# Substitutions in an antibody against an archaeal thioredoxin domain protein

The target, a thioredoxin domain protein from Archaeoglobaceae: MIKAIVFTSDSCPYCRIFEKIVLNELKRKFPIEFEVVNISKNPDLAEKFNIEIVPTLILVKDGKVIGGFMGFSDLKTAEAAIKKQLKANCYGKCP

The starting antibody Fv: VH: EVQLVQSGAEVKEPGSSVKVSCKASGGTFTSKIFSWVRQAPGQGLEWMGVINSAIGVTNYAQKFQGRVTITADESTTTVYMELSSLRSDDTALYYCARVSFDEDGDPLVGWWFDPWGQGTLVTVSS VL: AIRMTQSPSSLSASVGDRVTITCRASQSISNYLNWYQQKPGKAPKVLIYGASTLHSGVPSRFSGSGSGTDFTLTISRLQPEDFATYYCQQIYSMPLSFGGGTKVEIK

Numbering runs sequentially along each chain, and antibody residues are labelled heavy or light. All structures and outcomes here come from computation, with nothing measured experimentally.

At the start, heavy CDR-H1 meets target E52, while CDR-H2 lies across target F49, N50, V65 and the G68–M70 strand. CDR-H3 reaches target C12 and E52–V54, and the light chain covers target Y14 and M70–F72. Each mutant is compared with the parent, the best design so far.

## Mutant 1

The substitutions are heavy I55V + P107V. Heavy I55 rests against target F49 and V65, while heavy P107 has no lasting contact. The mutant ranks worse. Heavy V55 keeps both partners and heavy V107 reaches target S11, but heavy L108 loses target C12 and V54, suggesting an unfavorable loop shift.

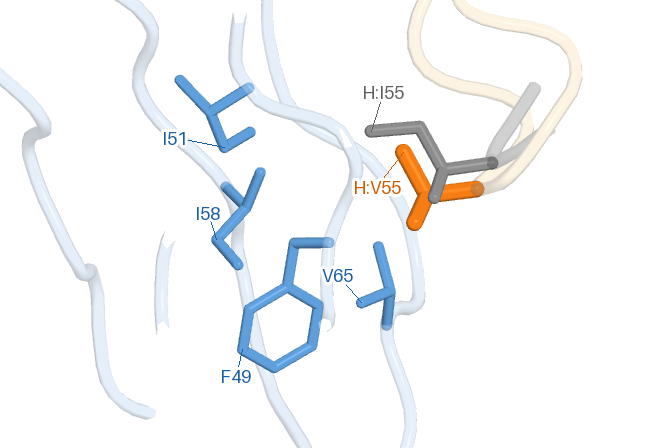
Heavy I55V beside target F49, I51, I58 and V65, with the old side chain gray, the new orange and the target blue. Each close-up shows one of several predicted models, with close polar atoms joined by dashes; only those that persist from model to model count as bonds in the text.

## Mutant 2

Next comes heavy F101Y + heavy W111Y + light S93K. Heavy F101 touches target E52 and I53, heavy W111 touches I53, and light S93 meets target F72. The modelled interface improves, making this the parent. Heavy Y101 keeps only target E52, while the other positions retain their partners. The contacts offer no clear explanation, and no substitution can be credited alone.

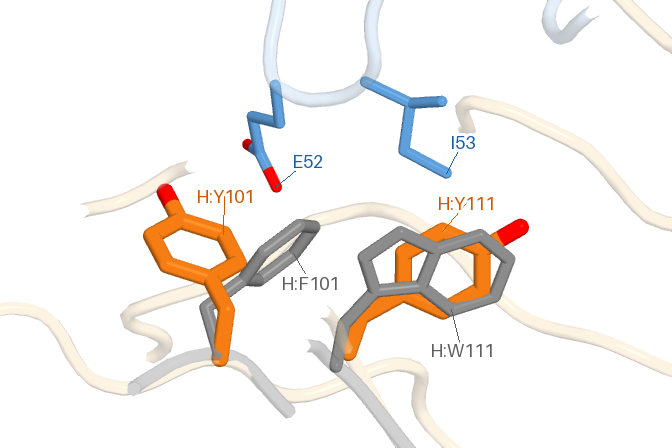
Heavy F101Y and W111Y with target E52 and I53.

## Mutant 3

Heavy N52Q + I55M alters CDR-H2, where heavy N52 hydrogen-bonds to the target N50 backbone and heavy I55 contacts target V65. This comes out behind in the prediction. Heavy Q52 preserves the bond, and heavy M55 spreads across target F49, I51, I58 and V65. However, heavy K32 loses its backbone bond to target E52, and light M94 its packing against target F72. The longer side chains may disturb the antibody's seating.

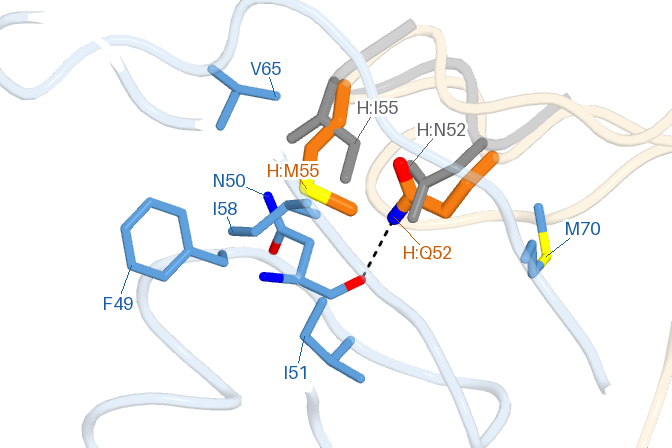
Heavy I55M and N52Q near target F49, N50, I51, I58, V65 and M70.

## Mutant 4

In heavy V50L + I55T, the outgoing residues lie against target M70 and V65, respectively. Predicted affinity falls. Heavy L50 only grazes target I53 and M70, and heavy T55 only grazes target F49 and V65. Smaller, more polar threonine probably suits this greasy patch poorly, though leucine may share the blame.

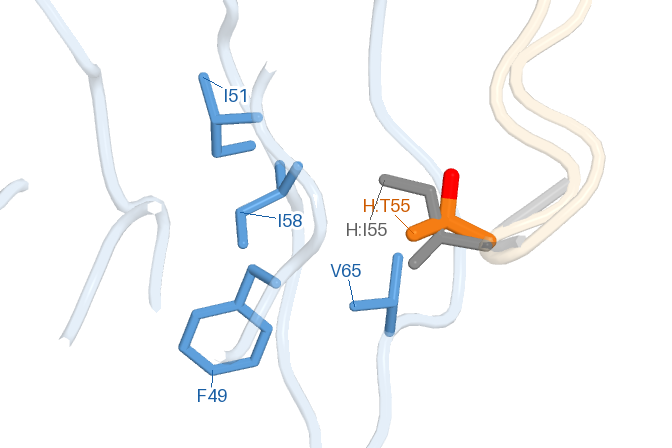
Heavy I55T facing target F49, I51, I58 and V65.

## Mutant 5

Heavy N52L + L108I replaces the asparagine bonded to target N50 and the leucine covering target S9, S11, C12 and V54. The modelled interface deteriorates sharply. Heavy L52 touches target N50, but its side chain cannot hydrogen-bond, and heavy I108 retains only target V54. Heavy S31 and K32 also lose their bonds to target E52, so lost polar anchoring is a plausible cause.

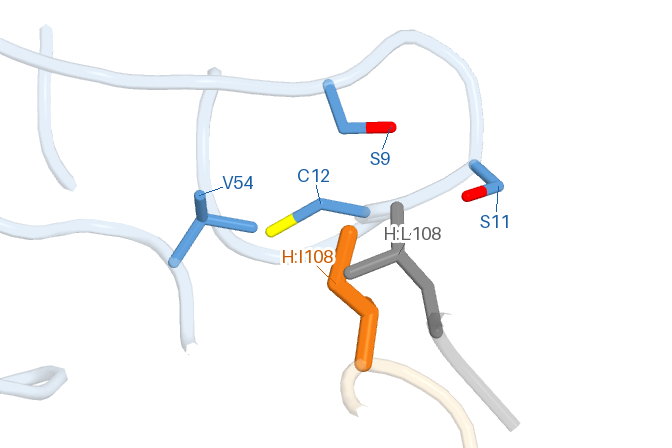
Heavy L108I near target S9, S11, C12 and V54.

## Mutant 6

This mutant carries heavy V57I + D106E + L108G. Heavy V57 lies along target G68–M70, heavy D106 brushes target S11, and heavy L108 covers target S9, S11, C12 and V54. The set is predicted to be harmless but no better, so the parent stays. Heavy I57 adds target G67, heavy E106 hydrogen-bonds to target S40, and heavy G108 bonds backbone to backbone with target V54. These gains may offset the missing leucine.

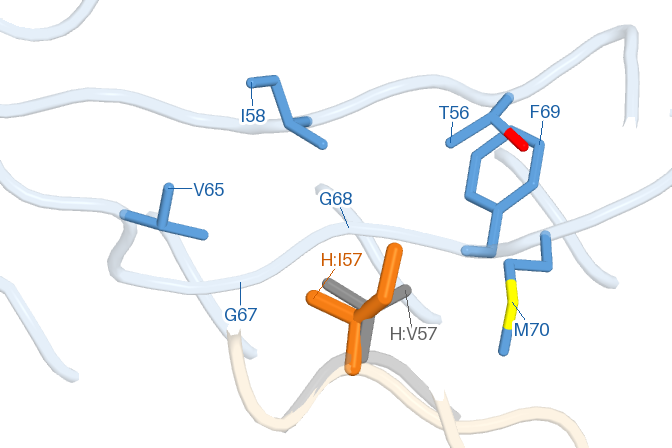
Heavy V57I beside target V65 and G67–M70.

## Mutant 7

Heavy N52Q + D106E lengthens both the residue bonded to target N50 and the one skimming target S11. It ranks far worse. Heavy Q52 keeps its bond and heavy E106 reaches target S40, but heavy S31 and K32 release target E52, which now bonds to heavy Y101. Glutamine, shared with mutant 3, is the likelier culprit, perhaps by crowding target E52.

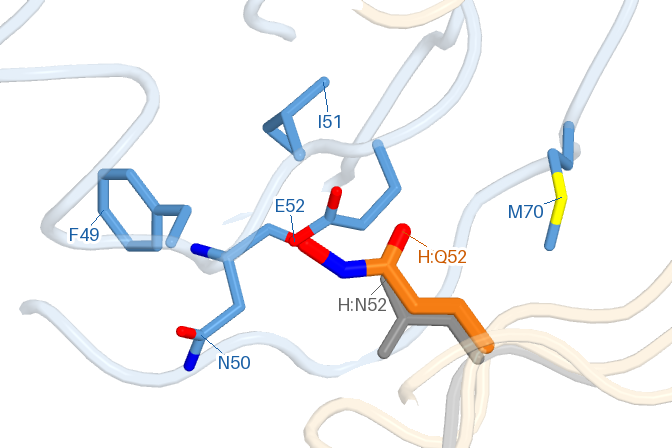
Heavy N52Q among target F49, N50, I51, E52 and M70.

## Mutant 8

The substitutions are heavy V57H + light Y32R + light M94F. Heavy V57 contacts target G68–M70, and light Y32 contacts target Y14. Light M94 spans target M70–F72, bonding to the F72 backbone. Predicted affinity drops steeply. Heavy H57 bonds to the target M70 backbone and light R32 still meets target Y14, but light F94 keeps only M70. Heavy N52 also loses its bond to target N50. The rigid phenylalanine ring may fit poorly where methionine could bend.

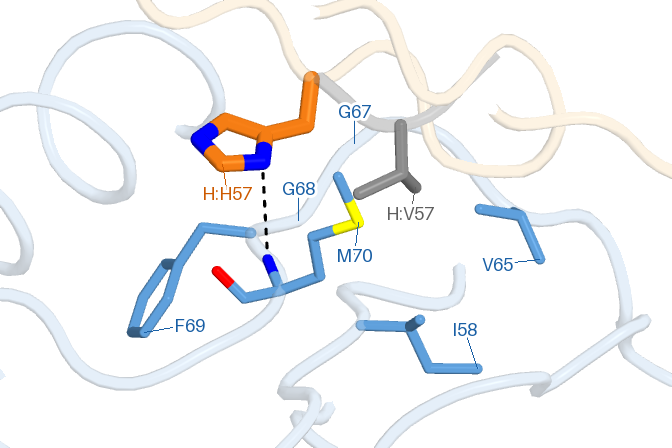
Heavy V57H near target I58, V65 and G67–M70.

## Mutant 9

Heavy I51N + I55V changes a residue that grazes target M70 and one that contacts target V65. It comes out far behind in the prediction. Heavy N51 still grazes M70 and heavy V55 meets target F49 and V65, yet heavy S31 and K32 let go of target E52. Heavy I51 may support the loop from within, a role ill suited to polar asparagine.

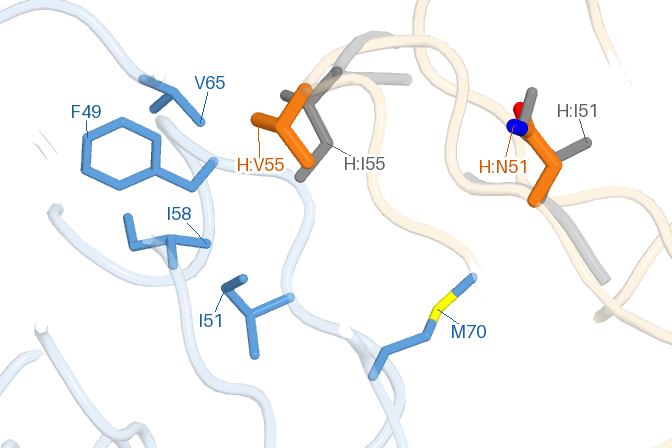
Heavy I55V and I51N near target F49, I51, I58, V65 and M70.

## Mutant 10

Here the set is heavy N52D + L108V + Y111I. The outgoing residues meet, in order, the target N50 backbone, the S9–C12 loop plus V54, and I53. The combination is predicted to be very harmful. Heavy D52 bonds to target N50, though no longer its backbone, heavy V108 keeps only target V54, and heavy I111 still touches target I53. Unlike asparagine, aspartate's side chain cannot donate to a backbone carbonyl, and its charge may repel target E52.

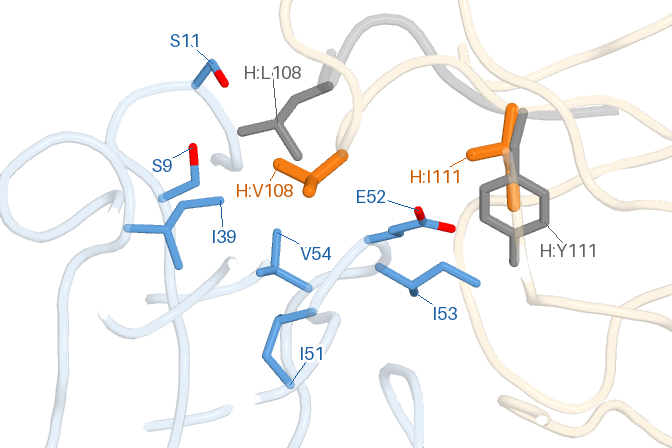
Heavy L108V and Y111I near target S9, S11, I39 and I51–V54.

## Mutant 11

Heavy P107I + L108G replaces a proline without stable contacts and the leucine covering target S9, S11, C12 and V54. Predicted affinity rises, and this becomes the parent. Heavy I107 nestles against target I39, E52, I53 and V54 and bonds through its backbone to target S9, while heavy G108 makes only faint contact. Glycine probably supplies the room and flexibility for isoleucine to reach this largely hydrophobic pocket. Heavy K32 loses its bond to target E52, which therefore seems dispensable.

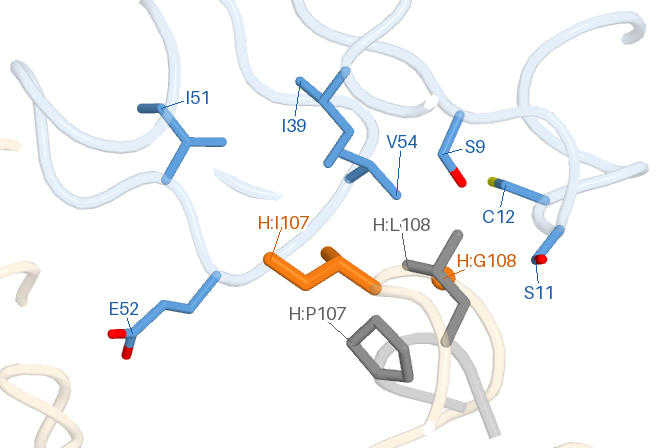
Heavy P107I and L108G near target S9, S11, C12, I39, E52 and V54.

## Mutant 12

In heavy Y101A + D106N + G108S, the tyrosine touches target E52, the aspartate now bonds to target S11, and the glycine sits lightly near target S9–C12. The mutant ranks worse. Heavy A101 loses contact, heavy N106 keeps its bond, and heavy S108 bonds to target S9 and S11. Heavy I107 loses its own bond to S9, so serine may compete with its neighbor.

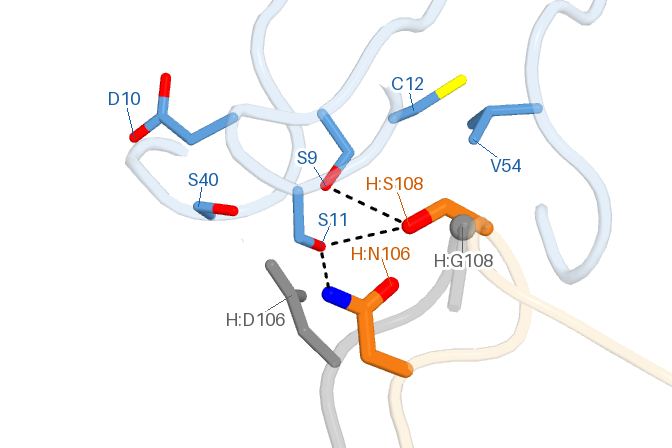
Heavy G108S and D106N beside target S9–C12, S40 and V54.

## Mutant 13

Heavy T30A + D106Y alters a threonine grazing target E52 and the aspartate bonded to target S11. The modelled interface deteriorates. Heavy A30 remains marginal, heavy Y106 only skims the target, and heavy I107 loses its bond to target S9. A bulky ring apparently cannot replace a carboxylate among these serines.

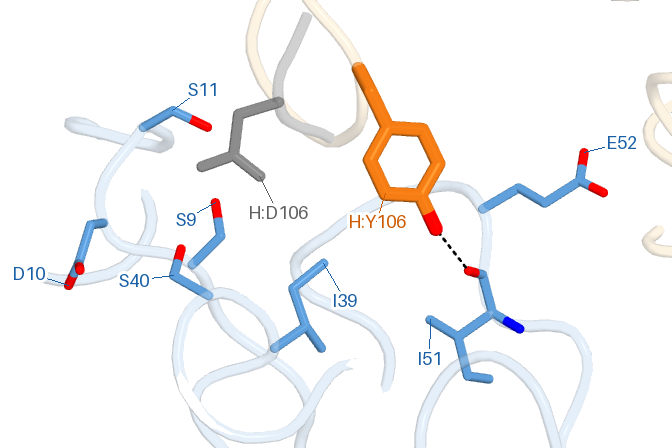
Heavy D106Y near target S9–S11, I39, S40, I51 and E52.

## Mutant 14

Heavy I51M + I107V changes one isoleucine at the fringe of target M70 and another against target I39 and E52–V54. Predicted affinity falls. Heavy M51 stays peripheral, while heavy V107 loses target I39, I53 and the bond to S9. Valine seems too short to fill the pocket.

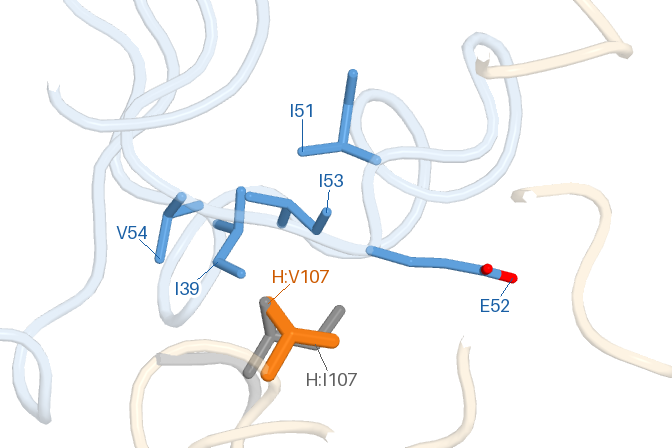
Heavy I107V facing target I39 and I51–V54.

## Mutant 15

Heavy I55M + heavy Y111D + light K93G replaces residues touching target F49 and V65, I53, and F72, respectively. This ranks far worse. The prediction settles on no reliable binding arrangement, so new contacts cannot be described. Placing a charge against target I53 and removing the side chain beside target F72 could both be costly.

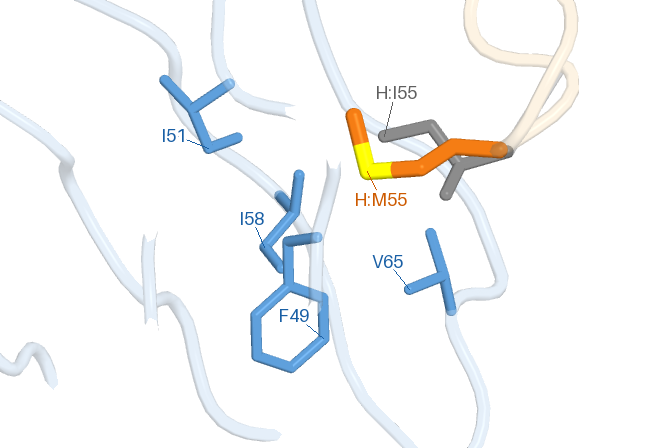
Heavy I55M with target F49, I51, I58 and V65.

## Mutant 16

Heavy Y101K + D106E changes the tyrosine against target E52 and the aspartate bonded to target S11. It comes out ahead in the prediction and becomes the parent. Heavy E106 bonds to both target S11 and S40, while heavy K101 has no persistent contact. Glutamate's extra reach plausibly helps, but it brought no overall gain in mutants 6 and 7, so the reshaped loop or the lysine may matter too.

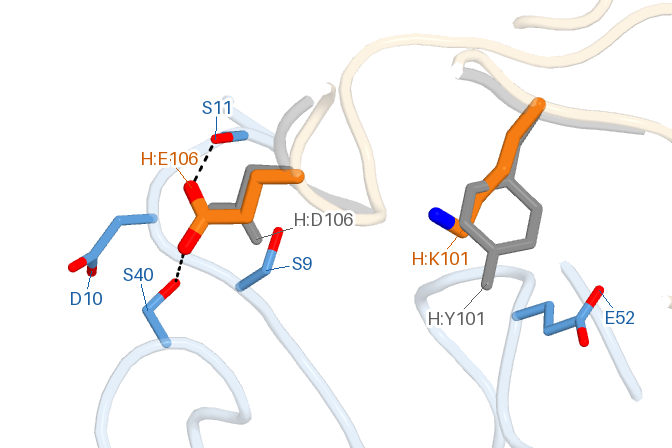
Heavy D106E and Y101K near target S9–S11, S40 and E52.

## What this target wants

Mutant 16 is the best design, ranking far above the start with a confidently predicted interface. It carries heavy F101K + D106E + P107I + L108G + W111Y and light S93K.

Its sequence: VH: EVQLVQSGAEVKEPGSSVKVSCKASGGTFTSKIFSWVRQAPGQGLEWMGVINSAIGVTNYAQKFQGRVTITADESTTTVYMELSSLRSDDTALYYCARVSKDEDGEIGVGYWFDPWGQGTLVTVSS VL: AIRMTQSPSSLSASVGDRVTITCRASQSISNYLNWYQQKPGKAPKVLIYGASTLHSGVPSRFSGSGSGTDFTLTISRLQPEDFATYYCQQIYKMPLSFGGGTKVEIK

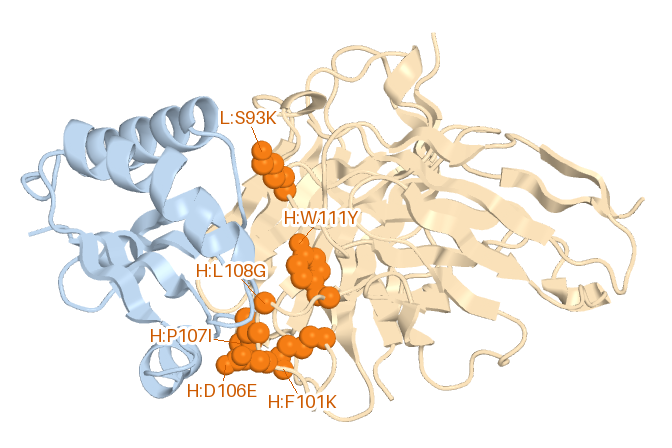
The final complex, with the target pale blue, the antibody pale orange and side chains differing from the start as orange spheres.

In CDR-H3, the predictions favor glutamate at heavy 106 between target S11 and S40, isoleucine at heavy 107 against target I39, I53 and V54, and glycine at heavy 108. Tyrosine at heavy 111 covers target I53, while heavy 101 need not touch the target.

Elsewhere they favor conservation. Heavy S31, N52 and N59 supply hydrogen bonds to target E52, N50, and M70 and S73, respectively. Hydrophobic heavy I33, V50, I55 and V57 cover the surface around target M70, F49 and V65. Light Y32 and Y92 meet target Y14, and light K93 and M94 meet target F72.

Because substitutions always came in groups, the warnings are inferences. The predictions disfavor replacing heavy I51, N52 or I55, shortening heavy I107, placing a β-branched residue at heavy 108 or an acid at heavy 111, and putting an aromatic ring at heavy 106 or light 94.